Changing a nanobody against leukocyte cell-derived chemotaxin 2

The target is leukocyte cell-derived chemotaxin 2 from Euteleosteomorpha.

Target sequence: MLLWWWWCLSQGRTHQGLDIVCADGSTVYAPFDVVLNGVLTVYGNPSTAQRIINTGINLQGEGLCFKLFYVSPVQTSGLIRKGQKIGTMLPMQRTYPGITSHVHVQMCDKSDPTRYF

Starting nanobody, numbered sequentially like the target: QVQLVESGGGLVQAGGSLRLSCAASGFLYSNDYVHWYRQAPGKEREWVAAIGLSYGRTHYADSVKGRFTISRDNAKNTVYLQMNSLKPEDTAVYYCNVDRFGRGGSLYDYWGQGTQVTVSS

The two are predicted to dock like this:
């Protein structure tokens, strides 16, 4: 789990998710083989500014189901091999000027993420 | 669902300080993000600061960095905005907002009614 997203560098831990520091426009790579299972919409009622970062992706890998928020994926479905590009970090600083940009990670079933994050 | 009540606004001289509170009724989840926004008359609502409740990671708009501090008290279900070195440009209604990741990945957002901050020169 801690090897996830090493190109974006820093990580934190939660019971329900993980924020990984990642500069706007950075490439997000697969830390292991993943299957992309469709895009997701982040905000239910986005402001104009929030529409800029309103995309994420459902994925599976290593027997686990994950969601990444604020990532524009290269494809909507299918296999991506370890080390290959999953997508691009959306420009979070345009929505929240001055924010520390990050990818937000959530487990699909809301299980305790401690061992995975 | 969560209801939010902001408090602590008022009139203060330039250079002064205020501490705003955002008290949540109901349950804040560890994965929630709590934001402060502000809106001056005739202007669009502007993002000010955020705190992620999982690790307490804080974020600030460039216009307030070094002057404002966001913090939380999980036991009181309350988020604070300490505002120092206030300027007339900080005059606005300040709103608390909670972003909550729901089932299926969509966020639900909840808003308070706001508290007025007026900074006199």
């Amino acid at each position: 789990m801690l090897l996830w997203w090493w190109w974006c560098l820093s990580q934190g831990r939660t019971h329900q998710g993980l924020d990984i520091v990642c500069a706007d426009g950075s490439t997000v790579y697969a830390p292991f083989d993943v299957v992309l299972n469709g895009v997701l919409t982040v905000y239910g009622n986005p402001s104009t500014a929030q529409r800029i970062i309103n995309t994420g992706i459902n994925l599976q890998g290593e027997g686990l189901c994950f969601k990444l928020f604020y990532v524009s994926p290269v494809q909507t479905s299918g296999l991506i091999r370890k080390g290959q590009k999953i997508g691009t970090m959306l420009p979070m600083q345009r929505t929240y000027p001055g924010i520390t940009s990050h990818v937000h990670v959530q487990m699909c079933d809301k299980s305790d993420p401690t061992r995975y994050f | 669902q969560v209801q939010l009540v902001e408090s602590g606004g008022g009139l203060v001289q330039a250079g002064g300080s205020l501490r705003l509170s955002c008290a949540a009724s109901g349950f804040l989840y560890s994965n929630d993000y709590v934001h402060w926004y502000r809106q001056a008359p005739g202007k669009e609502r502007e993002w000010v600061a955020a705190i992620g409740l999982s690790y307490g990671r804080t974020h600030y708009a460039d216009s307030v960095k070094g002057r404002f501090t966001i913090s939380r008290d999980n036991a009181k279900n309350t988020v604070y905005l300490q505002m120092n070195s206030l300027k007339p440009e900080d005059t606005a209604v300040y709103y608390c907002n909670v972003d909550r990741f729901g089932r299926g990945g969509s966020l639900y957002d909840y808003w308070g009614q706001g508290t007025q901050v007026t900074v006199s020169s």

None of these binders has been made or tested, and every structure and binding effect described is a prediction.

With Y33R, the binder is predicted to grip the target far worse than the starting design, which serves as the reference. Binder Tyr33, in CDR1, lies against target Asp19 and hydrogen-bonds to it and to His102. Arginine could in principle pair with the aspartate, but the mutant has no reliable placement on the target. A complementary charge appears to be no substitute for a rigid ring that holds a hydroxyl in position.

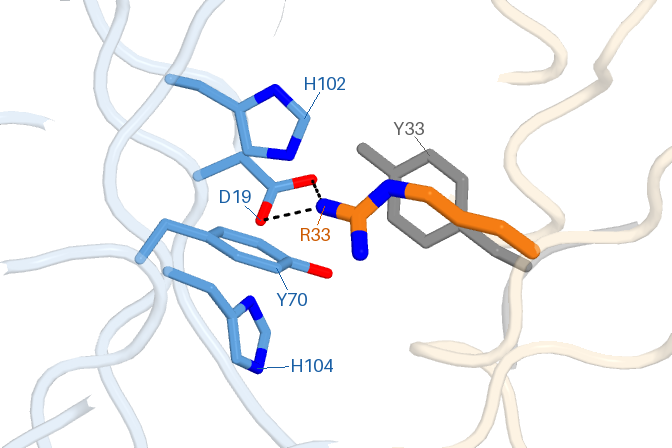
Y33R beside target Asp19 and His102, with the old side chain gray, the new one orange and target residues blue. The close-ups each come from a single predicted structure, whose polar contacts are dashed; the text counts only contacts that most of the models share.

The G105F mutant is predicted to engage the target much less strongly than the reference. Binder Gly105, in CDR3, only grazes target Leu40, Thr41, Val42, Lys67 and Phe69. Phenylalanine adds bulk and restricts the backbone, and no dependable complex emerges. The loop, in this sequence, may be unable to accommodate it.

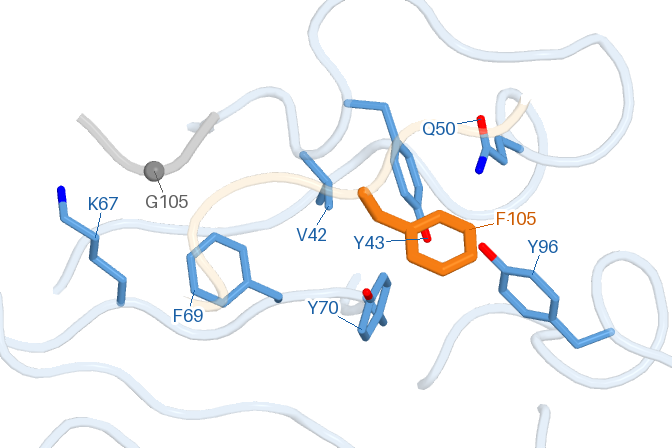
G105F laid onto the reference pose, near target Val42, Lys67 and Phe69.

Of the reference and the F101I mutant, the better predicted binder is the reference, by a wide margin. Phe101 in CDR3 rests against target Phe69 and His104, whereas the isoleucine mutant's position is uncertain. Isoleucine is also hydrophobic, so its shape, branched close to the backbone, may be the difficulty.

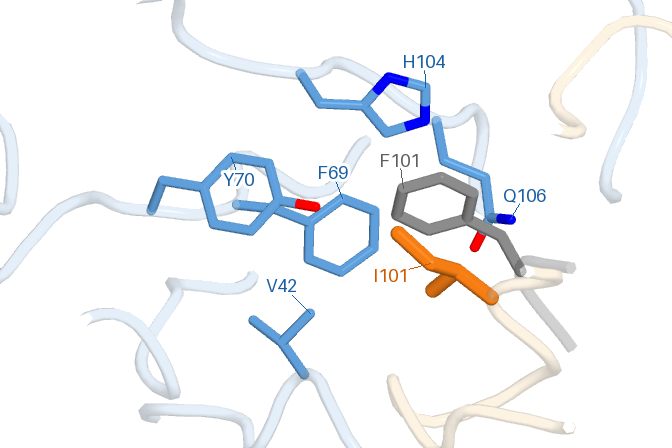
F101I with target Phe69 and His104.

With N31D, the modelled grip is about the same. Asn31 in CDR1 brushes target His104 and Gln106. Asp31 forms a salt bridge with target Lys110, which also gains a hydrogen bond to the backbone of binder Phe101. These gains may be offset by the cost of stripping water from charged groups. The change is not kept.

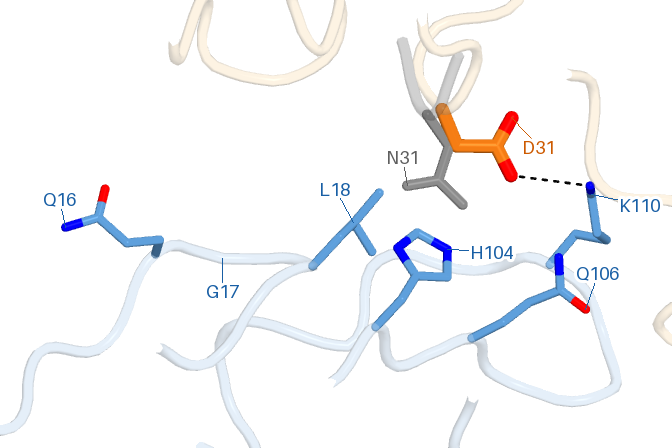
N31D with target His104, Gln106 and Lys110.

The G104K mutant engages the target less strongly than the reference in the prediction. Gly104 in CDR3 makes only glancing contact with target Lys67, and the mutant cannot be placed with confidence. Repulsion between the two lysines is a plausible cause, as is the loss of glycine's flexibility.

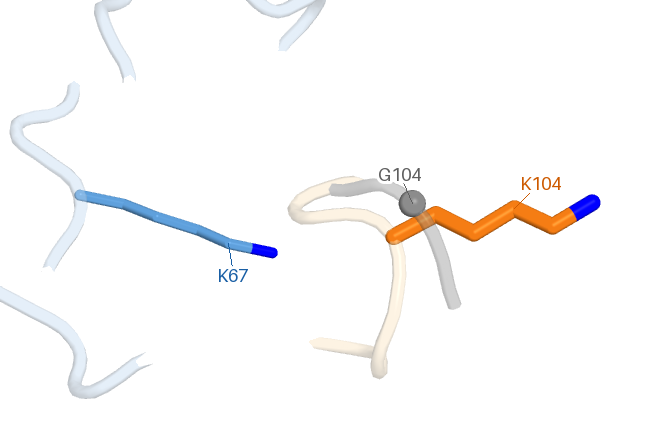
G104K beside target Lys67.

Between the reference and S54Y, the prediction strongly favors the reference. Ser54 in CDR2 has no lasting contact with the target, yet tyrosine here leaves the binding arrangement unresolved. No lost side-chain contact explains the result.

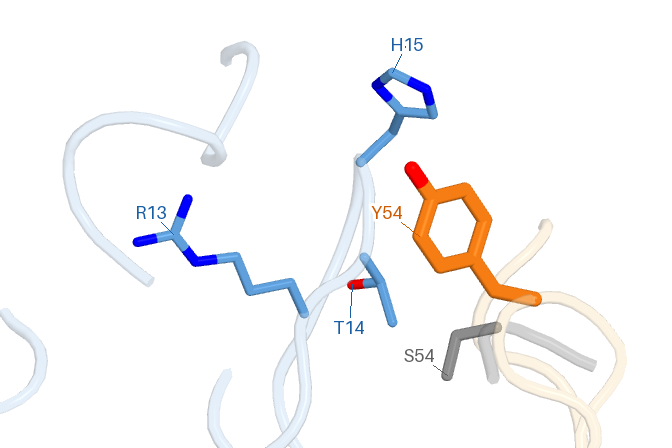
S54Y laid onto the reference pose, near target Arg13, Thr14 and His15.

With S54D, the binder is also expected to hold the target far more weakly. Aspartate is much smaller than tyrosine, but again there is no trustworthy pose. Since both a ring and a short acid fare poorly, serine may matter for the shape of CDR2 itself.

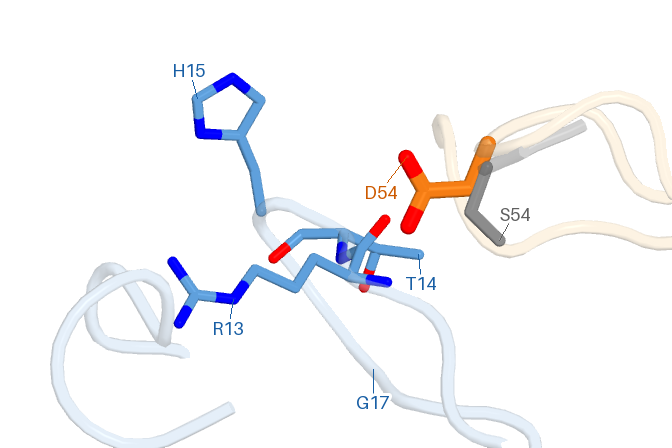
S54D laid onto the reference pose, near target Arg13, His15 and Gly17.

The Y33L mutant is computed to bind much less strongly than the reference, and it finds no convincing position. Leucine offers a nonpolar surface but cannot make Tyr33's hydrogen bonds to target Asp19 and His102. Taken with Y33R, this suggests that the site needs both the ring and its polar tip.

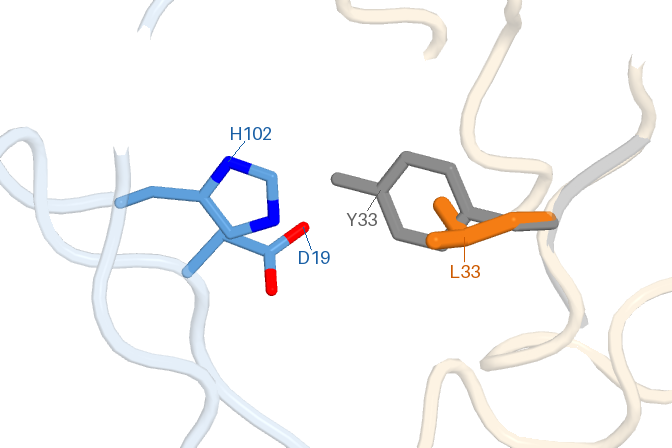
Y33L laid onto the reference pose, with target Asp19 and His102.

Set against F101Q, the reference is by far the better predicted binder. Glutamine puts a polar amide where binder Phe101 meets target Phe69 and His104, and the complex becomes ill defined. An amide is probably a poor partner for the nonpolar ring of Phe69.

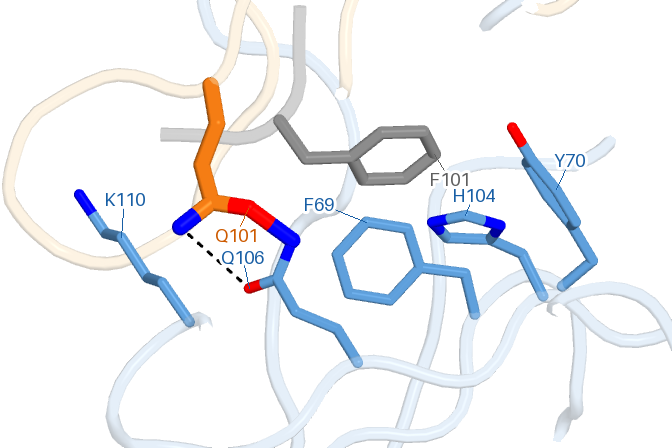
F101Q with target Phe69 and His104.

With R57L, the predicted hold on the target is far weaker. Arg57 in CDR2 only skims target Asp19 and Val21, yet the leucine mutant has no reliable pose. Such light contacts explain little, although arginine may supply a longer-range attraction to Asp19.

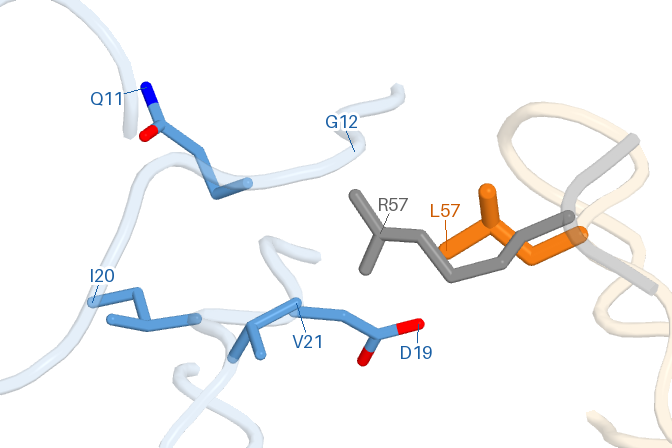
R57L with target Asp19 and Val21.

The F101R mutant is expected to engage the target far less strongly than the reference. A long, charged side chain replaces the ring lying against target Phe69 and His104, and the placement is again uncertain. As with glutamine, polarity seems ill suited to this spot. The starting design remains the reference.

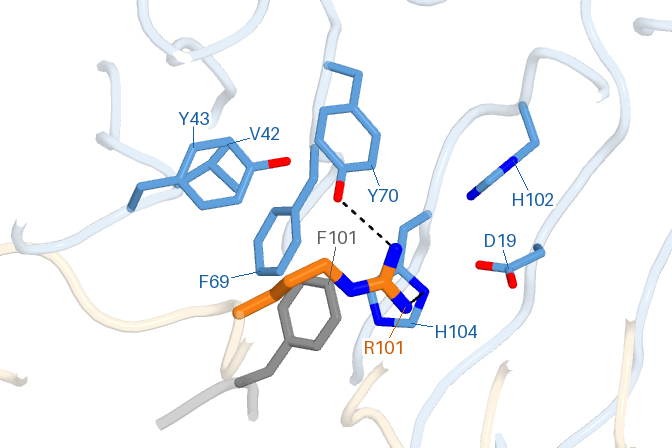
F101R with target Phe69, Tyr70 and His104.

Of the reference and the double mutant G105F/D109N, the better predicted binder is the mutant, which becomes the new reference. Where Gly105 made only faint contacts, Phe105 lies against target Lys67, Gln106, Cys108 and Lys110, whose lysine stems offer nonpolar surface to a ring. Further along CDR3, Asp109 had no stable contact, but Asn109 hydrogen-bonds to target Gln50 and to Asn45, the latter through both backbone and side-chain groups. Unlike aspartate, asparagine can donate as well as accept side-chain hydrogen bonds.

Neighboring contacts shift too. Binder Ser106 gains a hydrogen bond to the backbone of target Thr41, and binder Tyr108 settles against Gly44 and Asn45. Meanwhile, binder Tyr33 loses its packing with Asp19, and Phe101 loses its packing with His104. Because G105F alone fared badly, the ring's value appears to depend on Asn109. D109N is not tried alone, so the gain belongs to the pair.

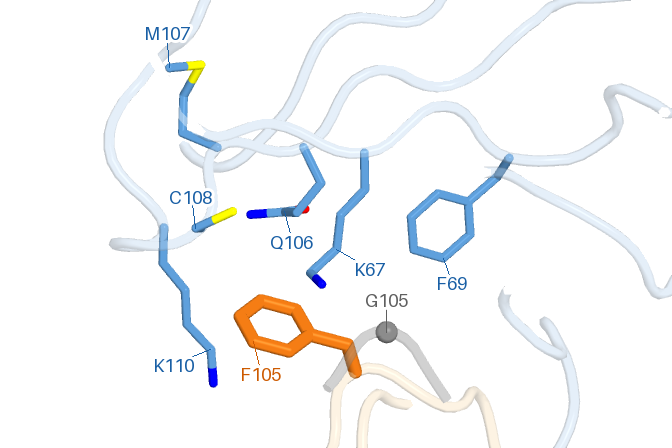
The G105F change of the double mutant, with target Lys67, Gln106, Cys108 and Lys110.

With N109S, the binder is predicted to grip worse than this new reference. Serine loses the hydrogen bonds to target Asn45 and Gln50, keeping only a faint contact with Gln50, and binder Tyr108 loses its contact with Asn45. Serine is probably too short to maintain the network that the amide supports. Asn109 stays.

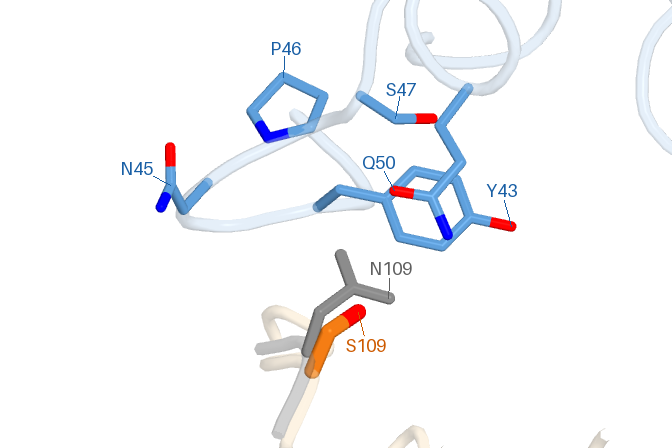
N109S with target Asn45 and Gln50.

The S106Q mutant engages the target more strongly than the reference in the model. Binder Gln106 retains serine's hydrogen bond to the backbone of target Thr41 and also lies along Val42, Tyr43 and Gly44. The longer side chain seems to add contact with this loop without sacrificing the polar anchor. The reference now carries G105F/S106Q/D109N.

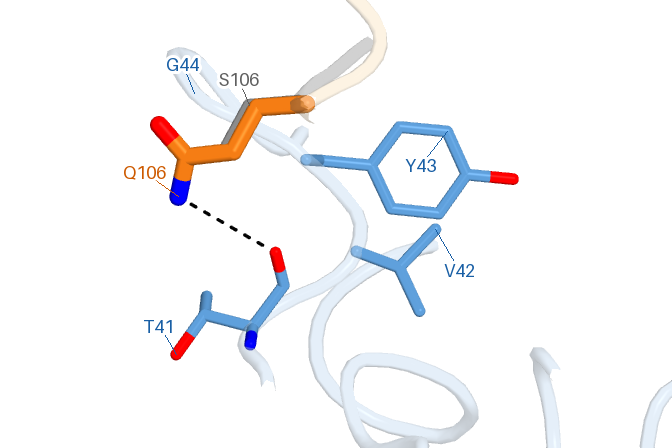
S106Q with target Thr41, Val42, Tyr43 and Gly44.

Of the reference and the reversion F105G, the reference is the better predicted binder. Glycine gives up the ring's packing with target Lys67, Gln106, Cys108 and Lys110, and merely brushes Phe69 and Gln106. Binder Arg57 gains packing and a hydrogen bond with target Gln11, and Phe101 regains His104, but Tyr33 loses its hydrogen bond to Asp19. This comparison isolates Phe105, which helps when Gln106 and Asn109 are present in the binder and is therefore retained.

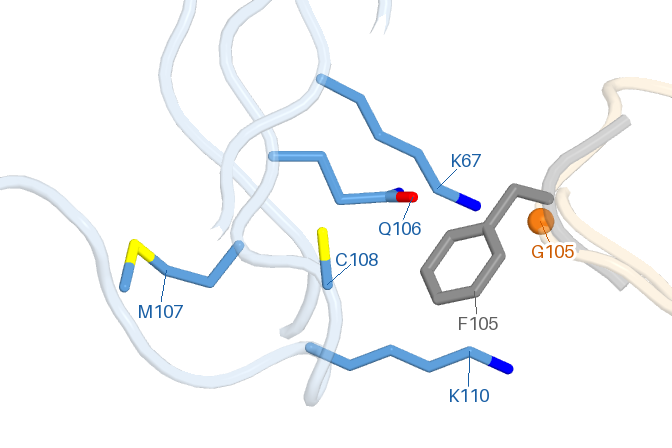
F105G with target Lys67, Gln106, Cys108 and Lys110.

With H35R, the computed grip is far worse. His35 in CDR1 sits against target Tyr96, whereas the arginine mutant has no dependable pose. A compact ring probably fits here better than a long, charged chain. His35 is kept.

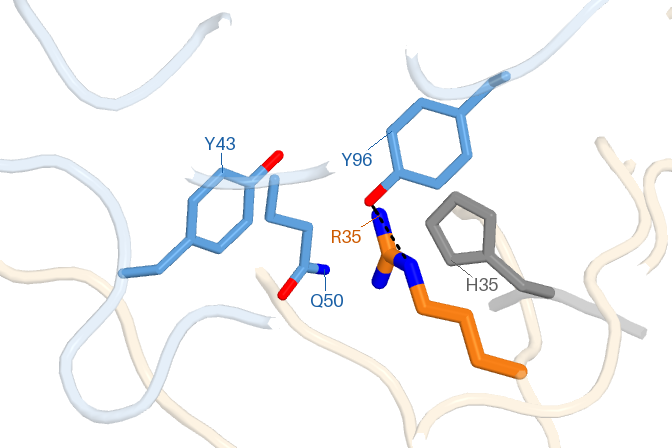
H35R with target Tyr43, Gln50 and Tyr96.

The F101L mutant is predicted to engage the target more strongly than the reference, and replaces it. Leu101 contacts target Phe69 and Gln106, just as Phe101 does in the reference, and binder Leu107 now reaches Phe69 too. The smaller side chain may let the two leucines share that ring. Leucine is nonpolar, unlike glutamine and arginine, and branches further from the backbone than isoleucine. Those three were tried in the starting design, however, so the altered CDR3 may also account for the difference.

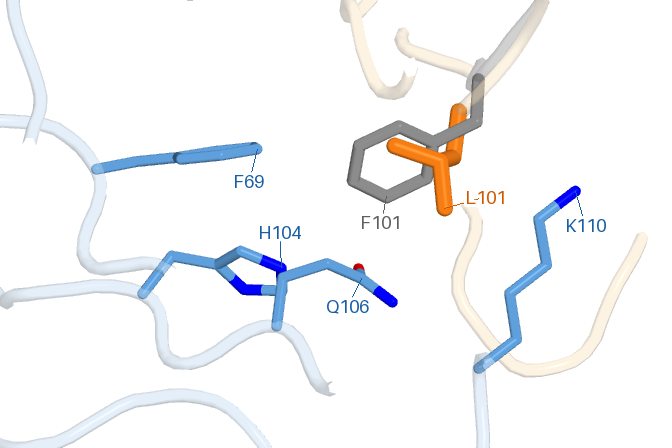
F101L with target Phe69 and Gln106.

The best design overall carries F101L/G105F/S106Q/D109N, all in CDR3. It is predicted to bind far better than the starting nanobody, with a confidently modelled interface.

Final sequence: QVQLVESGGGLVQAGGSLRLSCAASGFLYSNDYVHWYRQAPGKEREWVAAIGLSYGRTHYADSVKGRFTISRDNAKNTVYLQMNSLKPEDTAVYYCNVDRLGRGFQLYNYWGQGTQVTVSS

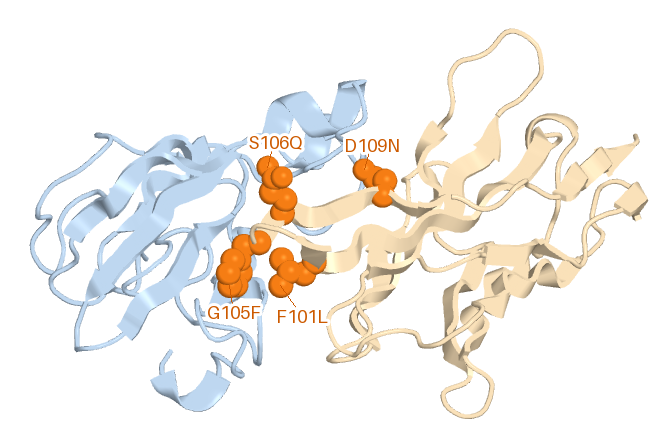
The final complex, with the target pale blue, the binder pale orange and the changed side chains as orange spheres.

Against this target, the predictions favor a CDR3 that combines nonpolar packing with neutral hydrogen-bonding groups. Binder position 101 suits a hydrophobic side chain against target Phe69, with leucine best in the final loop. Position 105 suits phenylalanine against target Lys67, Gln106, Cys108 and Lys110, though it helps only in designs that also carry Asn109. Glutamine at binder position 106 and asparagine at 109 provide amides for the target stretch from Thr41 to Gln50. Between them, Leu107 makes backbone hydrogen bonds with target Val42 and Gly44, and Tyr108 covers Gly44 and Asn45.

Outside CDR3, the predictions favor keeping binder Tyr33 for its hydrogen bond to target Asp19, His35 against Tyr96, and Ser54 and Arg57 despite their sparse contacts. Binder Trp47, His59 and Lys65 meet the target loop from Tyr96 to Thr100, and Tyr55 meets Gly17 and Thr114, but alternatives to these are untested. The changes to avoid, as modelled, are arginine or leucine at 33, arginine at 35, tyrosine or aspartate at 54, leucine at 57, isoleucine, glutamine or arginine at 101, lysine at 104 and serine at 109.